Scientist: The target is the B5 domain of the phenylalanine--tRNA ligase beta subunit from Pseudoalteromonas translucida.

Target sequence: PKVTEVRLRRSRLDRVIGHHIEDEKVTDILTRLGFNVKVENDSWSADVPSYRFDVRIEEDLIEEVARVYGYNSIPN

Starting nanobody, numbered sequentially along the chain: QLQLVESGGGLVQAGGSLRLSCTASGSSWRMGWFRQGPGKEREFVAVIKGLTGRTYYVDSVKGRFTISRDNAKNTLYLQMNSLKSEDTAVYYCAALGTFFTDFNYWGKGTRVTVSS

Computed backbone of the complex, before any changes:
């Protein structure tokens, strides 16, 4: 079975979210969501489990990070 | 707690159309449709992303089914065209909770039967 690999660039994540998130936090978020994550100099490489039919491209990973980070960062 | 209520199922002849609706008690980052046919496991049908509006479909329904949502009404739709007997199933609306890795809110399902 082929594992889908999706690369998430740090610069693209920052631009889309409009806010810098610490590398360790991004790695933690993706790992807890079930991705097998490899940290690179300017990006993450994530192996996406086959049951995640809703994650196929970089923008999908960005949405996952935004979802979890945005919830945790809203202090109300 | 997010509640999901499906409607729109019924009996339809092959080649026909149905539109399923799912009313949600609140908004969600991601909503989708799954189905379970007789003697089969539940399978993914379609998903719409809350942030980008991006959609994904299982290959067997591409070009025939269209997922959409109306944020003002908190309602998710599945337009099913060119129905085949293989589309017979209970269709479930699903939503993703913030801290979950998979869909964790589910409706009770609405039955679709496609007769030949």
């Amino acid at each position: 079975p082929k594992v889908t690999e999706v690369r998430l660039r740090r610069s693209r994540l920052d631009r889309v979210i409009g806010h810098h998130i610490e590398d360790e936090k991004v790695t933690d978020i993706l790992t807890r969501l079930g991705f097998n994550v490899k940290v690179e100099n300017d990006s993450w490489s994530a192996d996406v489990p086959s049951y995640r039919f809703d994650v196929r491209i970089e923008e999908d990973l960005i949405e996952e990070v935004a979802r979890v980070y945005g919830y945790n960062s809203i202090p109300n | 707690q997010l509640q999901l209520v499906e409607s729109g199922g019924g009996l339809v002849q092959a080649g026909g159309s149905l539109r399923l609706s799912c009313t949600a008690s609140g908004s969600s980052w991601r909503m989708g449709w799954f189905r379970q046919g007789p003697g089969k496991e539940r399978e993914f049908v379609a998903v719409i992303k809350g942030l980008t509006g991006r959609t994904y479909y299982v290959d067997s329904v591409k070009g025939r089914f269209t997922i959409s949502r109306d944020n003002a009404k908190n309602t998710l739709y599945l337009q099913m065209n060119s129905l085949k007997s293989e589309d017979t199933a209970v269709y479930y609306c699903a939503a993703l909770g913030t801290f979950f890795t998979d869909f964790n809110y589910w409706g009770k399902g609405t039955r679709v039967t496609v007769s030949s």

Colleague: The structures and binding outcomes here are all computational estimates, and none has been measured.

Scientist: The first step is Y56I with T98D. Binder Y56 lies against target D54 and R56 and hydrogen-bonds to D60, while binder T98 contacts target R67 and Y71. Does the pair improve binding?

Colleague: No, predicted binding stays about the same, so the start remains the parent sequence. The variant cannot be placed reliably, leaving its contacts unknown.

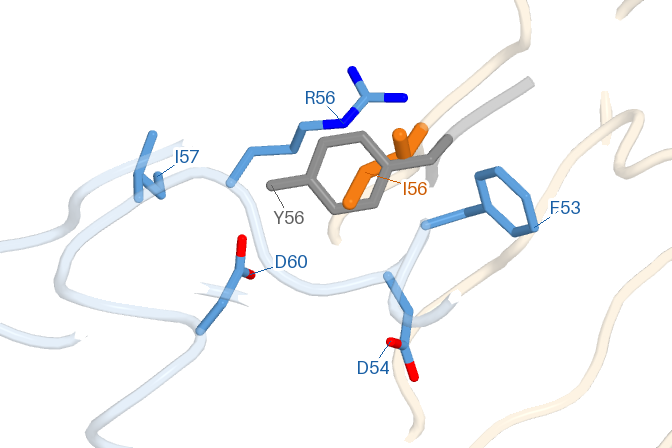
Y56I near target D54, R56 and D60, with the old side chain gray, the new one orange and target residues blue. In every panel, a dashed line is a polar contact in that particular model; some don't hold up in repeat predictions, and the text doesn't count them.

Scientist: Next come L51S and Y56R. Binder L51 touches target E63, and Y56 has its bond to target D60. Is binding preserved, improved or reduced?

Colleague: Reduced, in the prediction. No dependable pose emerges, though the new arginine may be repelled by target R56.

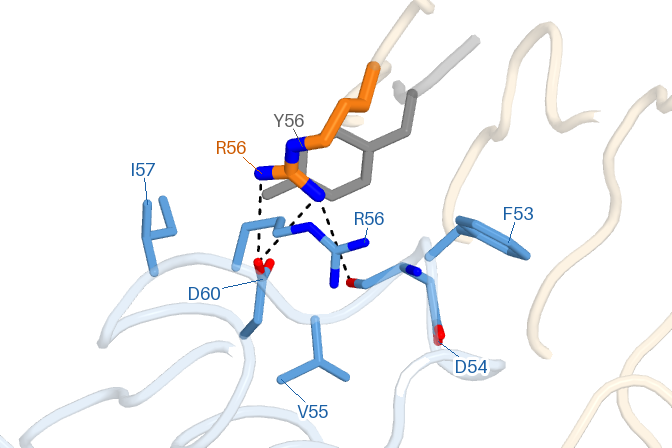
Y56R beside target D54, R56 and D60.

Scientist: Binder R30 forms salt bridges with target D54, E63 and E64, close to target R52 and R67. Binder F99 rests on target Y71. Is binding lower or higher after R30K and F99N?

Colleague: Predicted binding is much higher, and this becomes the parent sequence. K30 keeps the bridge to target D54, and N99 still meets Y71. Binder K49 trades its bridge to target E63 for one to D54, while binder R54 picks up E63. Less repulsion from target R67 may help, but neither replacement can be credited alone.

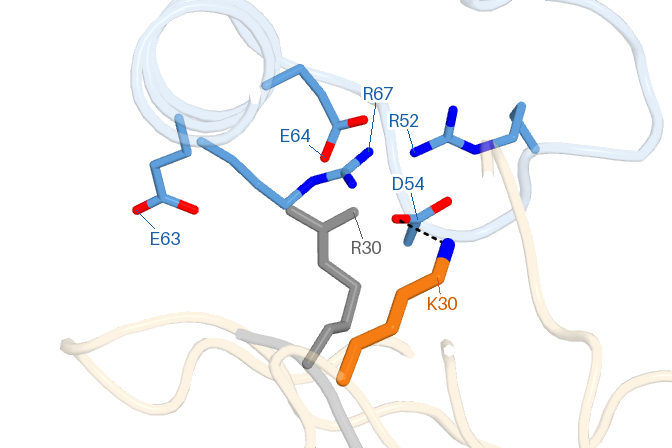
R30K among target R52, D54, E63, E64 and R67.

Scientist: Characterise the outcome of T98S with F100Y. Binder T98 touches target Y71, and the F100 backbone hydrogen-bonds to target R67.

Colleague: Improved binding is predicted, so both carry forward. S98 only grazes target R67, but Y100 settles against the target's helical residues R32, L33 and V68. Binder N99 now makes the backbone bond to R67, and binder D102 pairs with target R52. The added packing and salt bridge plausibly explain the gain.

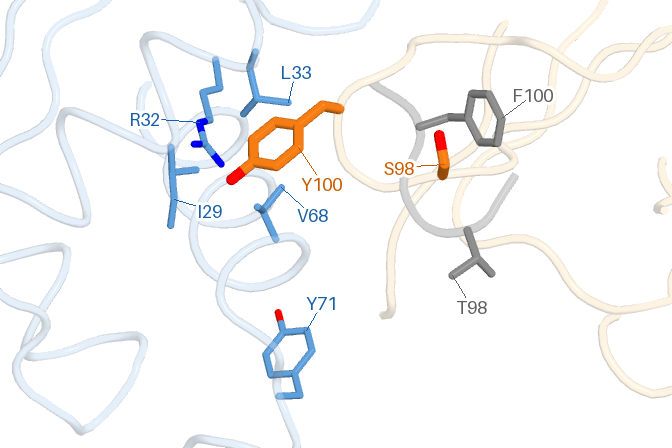
F100Y and T98S with target R32, L33, V68 and Y71.

Scientist: Which direction does binding move with K30W and Y100F? K30 bridges to target D54, and Y100 covers that helical patch.

Colleague: Sharply downward, as modelled. The binder shifts, W30 offers target D54 a hydrogen bond instead of a salt bridge, and F100 keeps target V68 but loses R32 and L33. Either the missing charge or the reduced packing could be responsible.

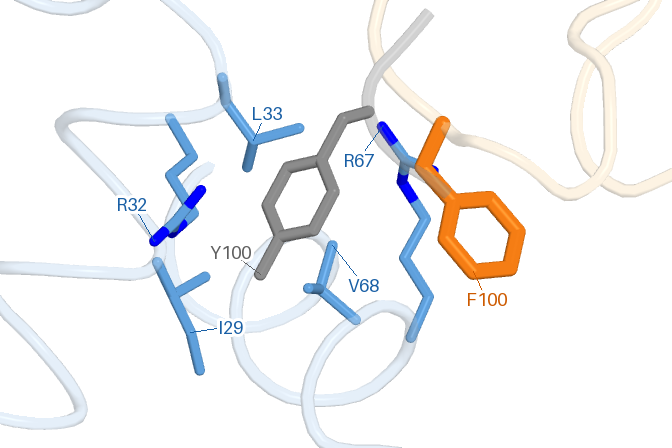
Y100F near target R32, L33, R67 and V68.

Scientist: Binder K49 bridges target D54 and D60, while binder D102 pairs with target R52. Are K49A and D102T worth making?

Colleague: Probably not; binding is predicted to fall steeply. In an altered pose, A49 touches target E63 and T102 finds no lasting partner. Losing charge pairs at both positions is the likely cost.

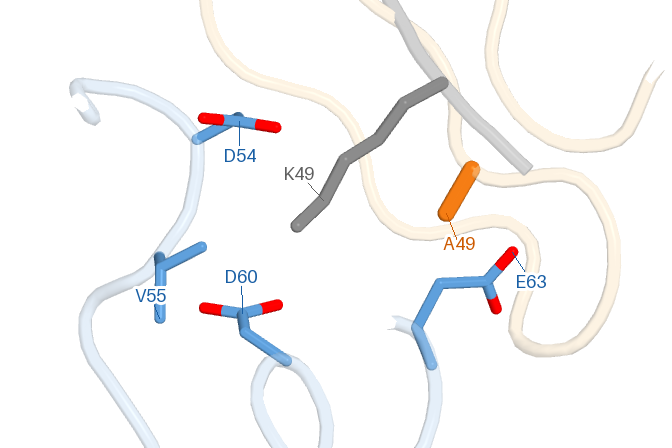
K49A with target D54, D60 and E63.

Scientist: Do R54F and Y56V make the binder bind better? Binder R54 bridges target D60 and E63, and Y56 also bonds to D60.

Colleague: No, it is predicted to bind far worse. Its placement is uncertain, but neither new side chain can hydrogen-bond to those carboxylates, which may explain the drop.

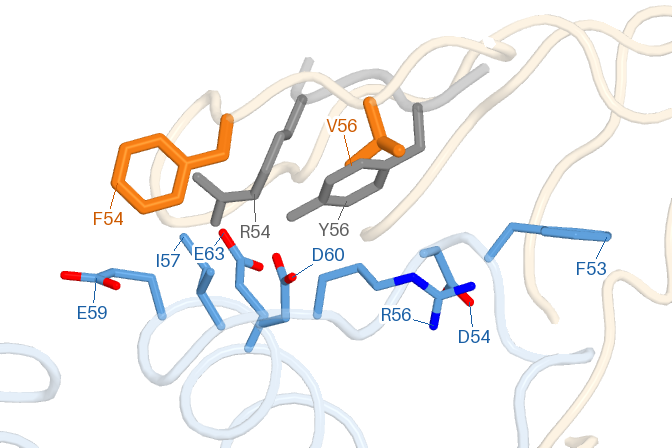
R54F and Y56V near target D54, R56, D60 and E63.

Scientist: Binder V47 lies against target D54, which K49 holds through both backbone and side chain. Is binding preserved, improved or reduced following V47R and K49Q?

Colleague: Greatly reduced, by the prediction, with no trustworthy pose. Glutamine lacks the lysine's charge, and arginine may be too bulky to compensate from the valine's place.

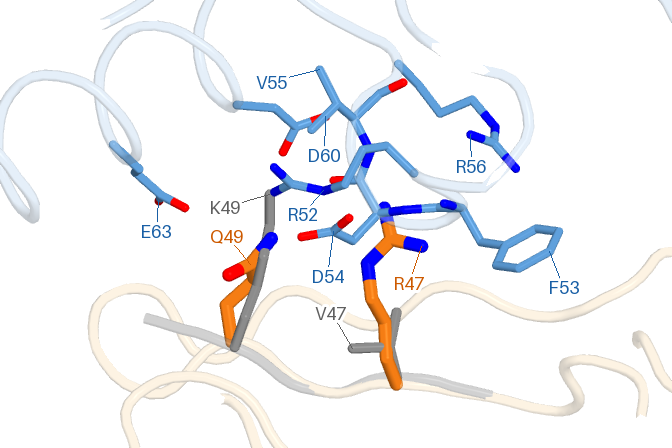
V47R and K49Q laid onto the parent's pose, near target R52, D54 and D60.

Scientist: Is binding lower or higher after Y56F and L96N? Y56 hydrogen-bonds to target D60, and binder L96 leans on target R67.

Colleague: Neither; it is predicted to be essentially the same, and the parent sequence stays. The pose moves, with F56 against target F53 and D54, N96 still on R67, and binder W29 reaching target A66, Y71 and S73. The tyrosine's bond may be dispensable, or the new contacts may offset its loss.

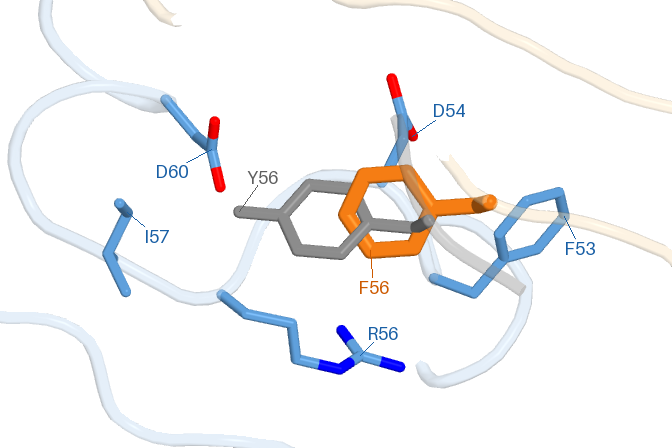
Y56F beside target F53, D54 and D60.

Scientist: Binder R54 pairs with target D60 and E63, and binder D102 with target R52. How would you characterise R54N with D102L?

Colleague: Severely impaired binding is expected. There is no reliable structure to inspect, but neutral side chains cannot keep those salt bridges, which probably matters.

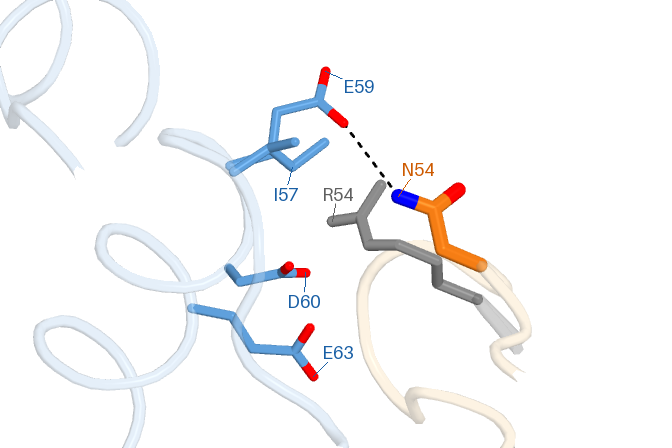
R54N near target E59, D60 and E63.

Scientist: Which way does binding go with W29L and Y56R? Binder W29 rests on target R67, and Y56 on target D54, R56 and D60.

Colleague: Far downward, in the prediction, and the pose is unresolved. Leucine offers less packing surface than tryptophan, and the arginine may again conflict with target R56.

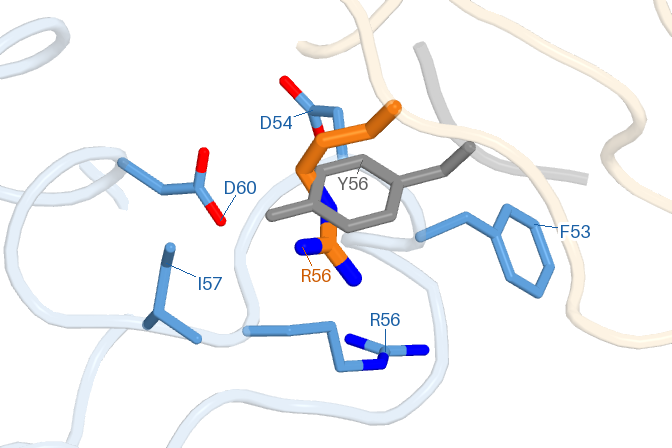
Y56R with target F53, D54, R56 and D60.

Scientist: Binder T52 only brushes target E63. Binder N99 touches target V68 and bonds to R67 through its own backbone. Are T52K and N99L worth it?

Colleague: Probably, yes. A gain is predicted, and both enter the parent sequence. Binder K52 forms a salt bridge with target E59, while L99 keeps the earlier contacts and adds target Y71. Both seem well matched: a positive charge beside an acidic helix, and a nonpolar side chain against valine and an aromatic ring.

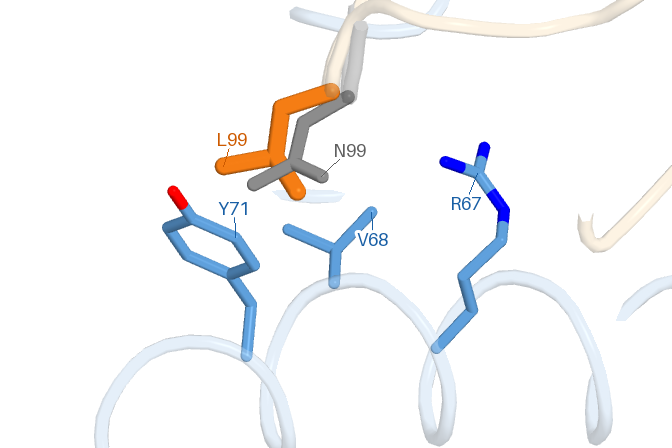
N99L with target R67, V68 and Y71.

Scientist: Y100 sits on target R32, L33 and V68, and D102 bridges target R52. Do Y100I and D102E preserve, improve or reduce binding?

Colleague: They reduce predicted binding greatly. E102 keeps the aspartate's contacts, whereas I100 retains only target V68. That points to the lost tyrosine, though the pair doesn't isolate it.

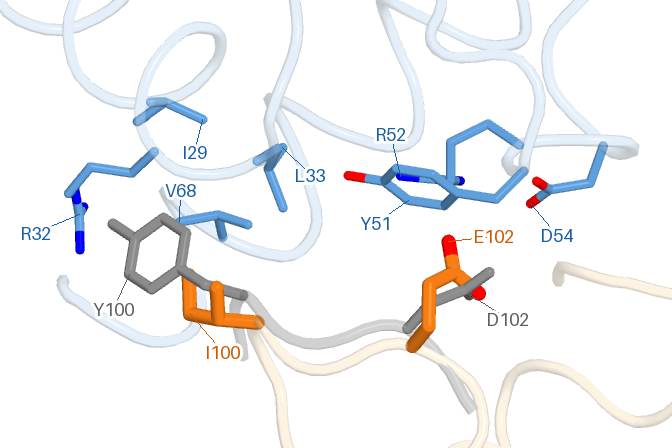
Y100I and D102E near target R32, L33, R52 and V68.

Scientist: Binder W29 lies against target E63 and R67, and K49 bridges target D54 and D60. Is binding lower or higher with W29D and K49H?

Colleague: Much lower, as computed. D29 scarcely reaches target R67. H49 hydrogen-bonds to target D60 and the D54 backbone but forms no salt bridges. Histidine is mostly neutral, so lost charge may compound the loss of tryptophan packing.

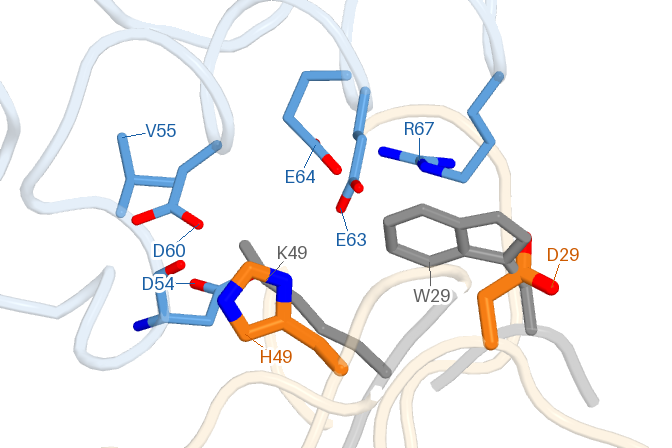
W29D and K49H with target D54, D60, E63 and R67.

Scientist: Characterise K49T with L96Y. K49 holds the same target aspartates, and L96 contacts target R67.

Colleague: Strongly impaired binding is predicted. T49 hardly meets target D54 or E63. Y96 stays on target R67 and hydrogen-bonds to R52, but binder D102 loses its bridge to that arginine. The new bond apparently cannot repay the lost charge pairs.

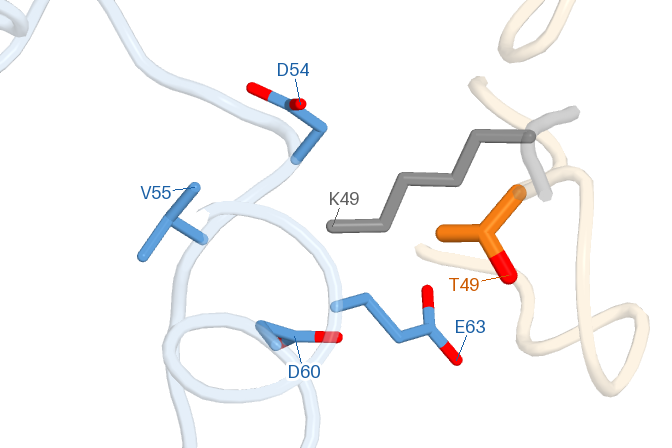
K49T near target D54, D60 and E63.

Scientist: K30 pairs with target D54, and Y100 covers target R32, L33 and V68. Where does binding move with K30R and Y100A?

Colleague: Steeply downward, in the model. R30 adds a bridge to target E64 but brings its charge near R67, which loses its packing with binder W29 and L96. A100 makes only a backbone bond to R67. Repulsion and the uncovered patch may both contribute.

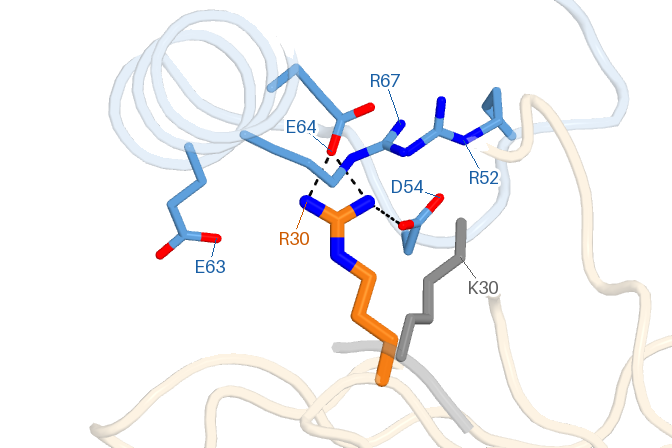
K30R among target R52, D54, E64 and R67.

Scientist: Would L96R and L99R be worthwhile? L96 touches target R67, and L99 lies on target V68 and Y71.

Colleague: Probably not; binding is predicted to fall. R96 bridges target E64 but sits near R52 and R67, while R99 loses target Y71. Binder W29 also loses packing. Like-charge crowding and lost contact seem to outweigh the new bridge.

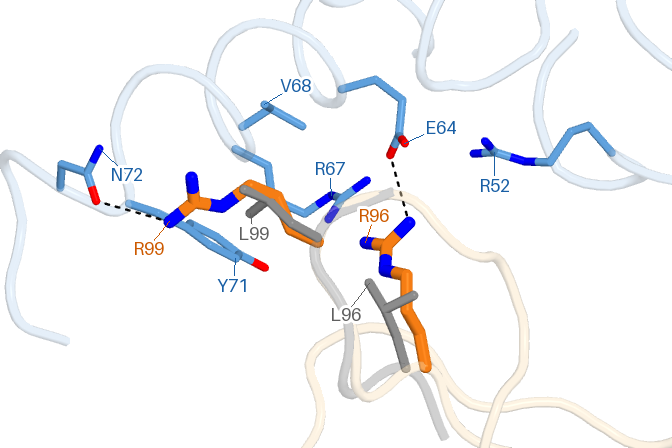
L96R and L99R with target R52, E64, R67, V68 and Y71.

Scientist: Do K30D and L96W improve binding? K30 has its bridge to target D54, and L96 its contact with target R67.

Colleague: No, predicted binding is far worse, with no settled pose. An aspartate would probably repel target D54, and tryptophan may not fit.

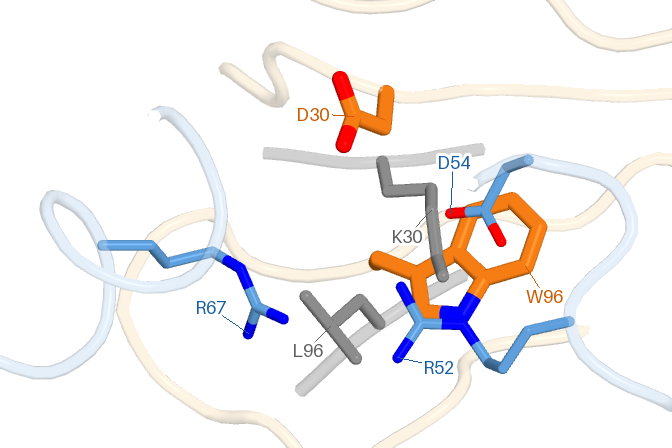
K30D and L96W near target R52, D54 and R67.

Scientist: With K49 bridging target D54 and D60, and L96 against target R67, is binding preserved, improved or reduced following K49R and L96A?

Colleague: Preserved, by the prediction, so the parent sequence stands. R49 bridges target D54, E63 and E64, while A96 makes no consistent contact. This suggests that either positive residue serves at binder position 49, and that the leucine can be spared, at least in this pairing.

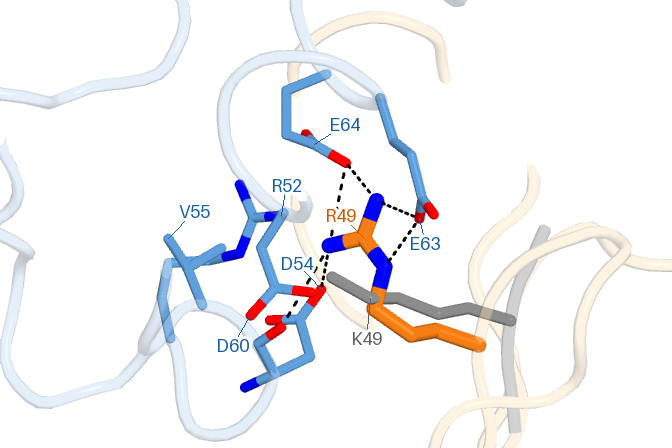
K49R among target D54, D60, E63 and E64.

Scientist: Which design is best overall?

Colleague: The one carrying R30K, T52K, T98S, F99L (by way of asparagine) and F100Y. It is predicted to bind far better than the start, with a confidently modelled interface.

Final sequence: QLQLVESGGGLVQAGGSLRLSCTASGSSWKMGWFRQGPGKEREFVAVIKGLKGRTYYVDSVKGRFTISRDNAKNTLYLQMNSLKSEDTAVYYCAALGSLYTDFNYWGKGTRVTVSS

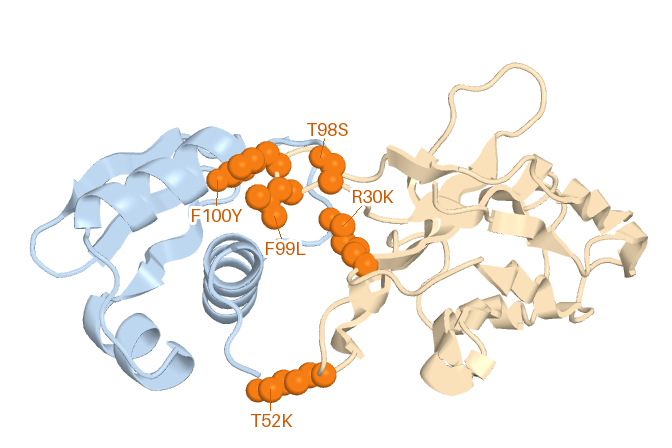
The final complex, with the target pale blue, the binder pale orange and side chains that differ from the start as orange spheres.

Scientist: What does this target want from a binder?

Colleague: The predictions favor positive side chains facing its acidic loop and helix: binder K30 at target D54, K49 at target D54 and D60, K52 at target E59, and R54 at target D60 and E63. Binder D102 supplies the opposite charge for target R52. Around that network they favor broad packing, with binder W29 on target E63 and R67, L99 on target V68 and Y71, and Y100 on target R32, L33 and V68.

There appears to be room for arginine at binder position 49, phenylalanine or isoleucine at 56, and asparagine or alanine at 96. Because replacements come in pairs, each preference is an inference. With that limit, the predictions disfavor removing the positive charge at binder positions 30, 49 or 54, shrinking W29 or Y100, enlarging L96, and putting arginine at 30, 56 or 96, close to the target's own arginines.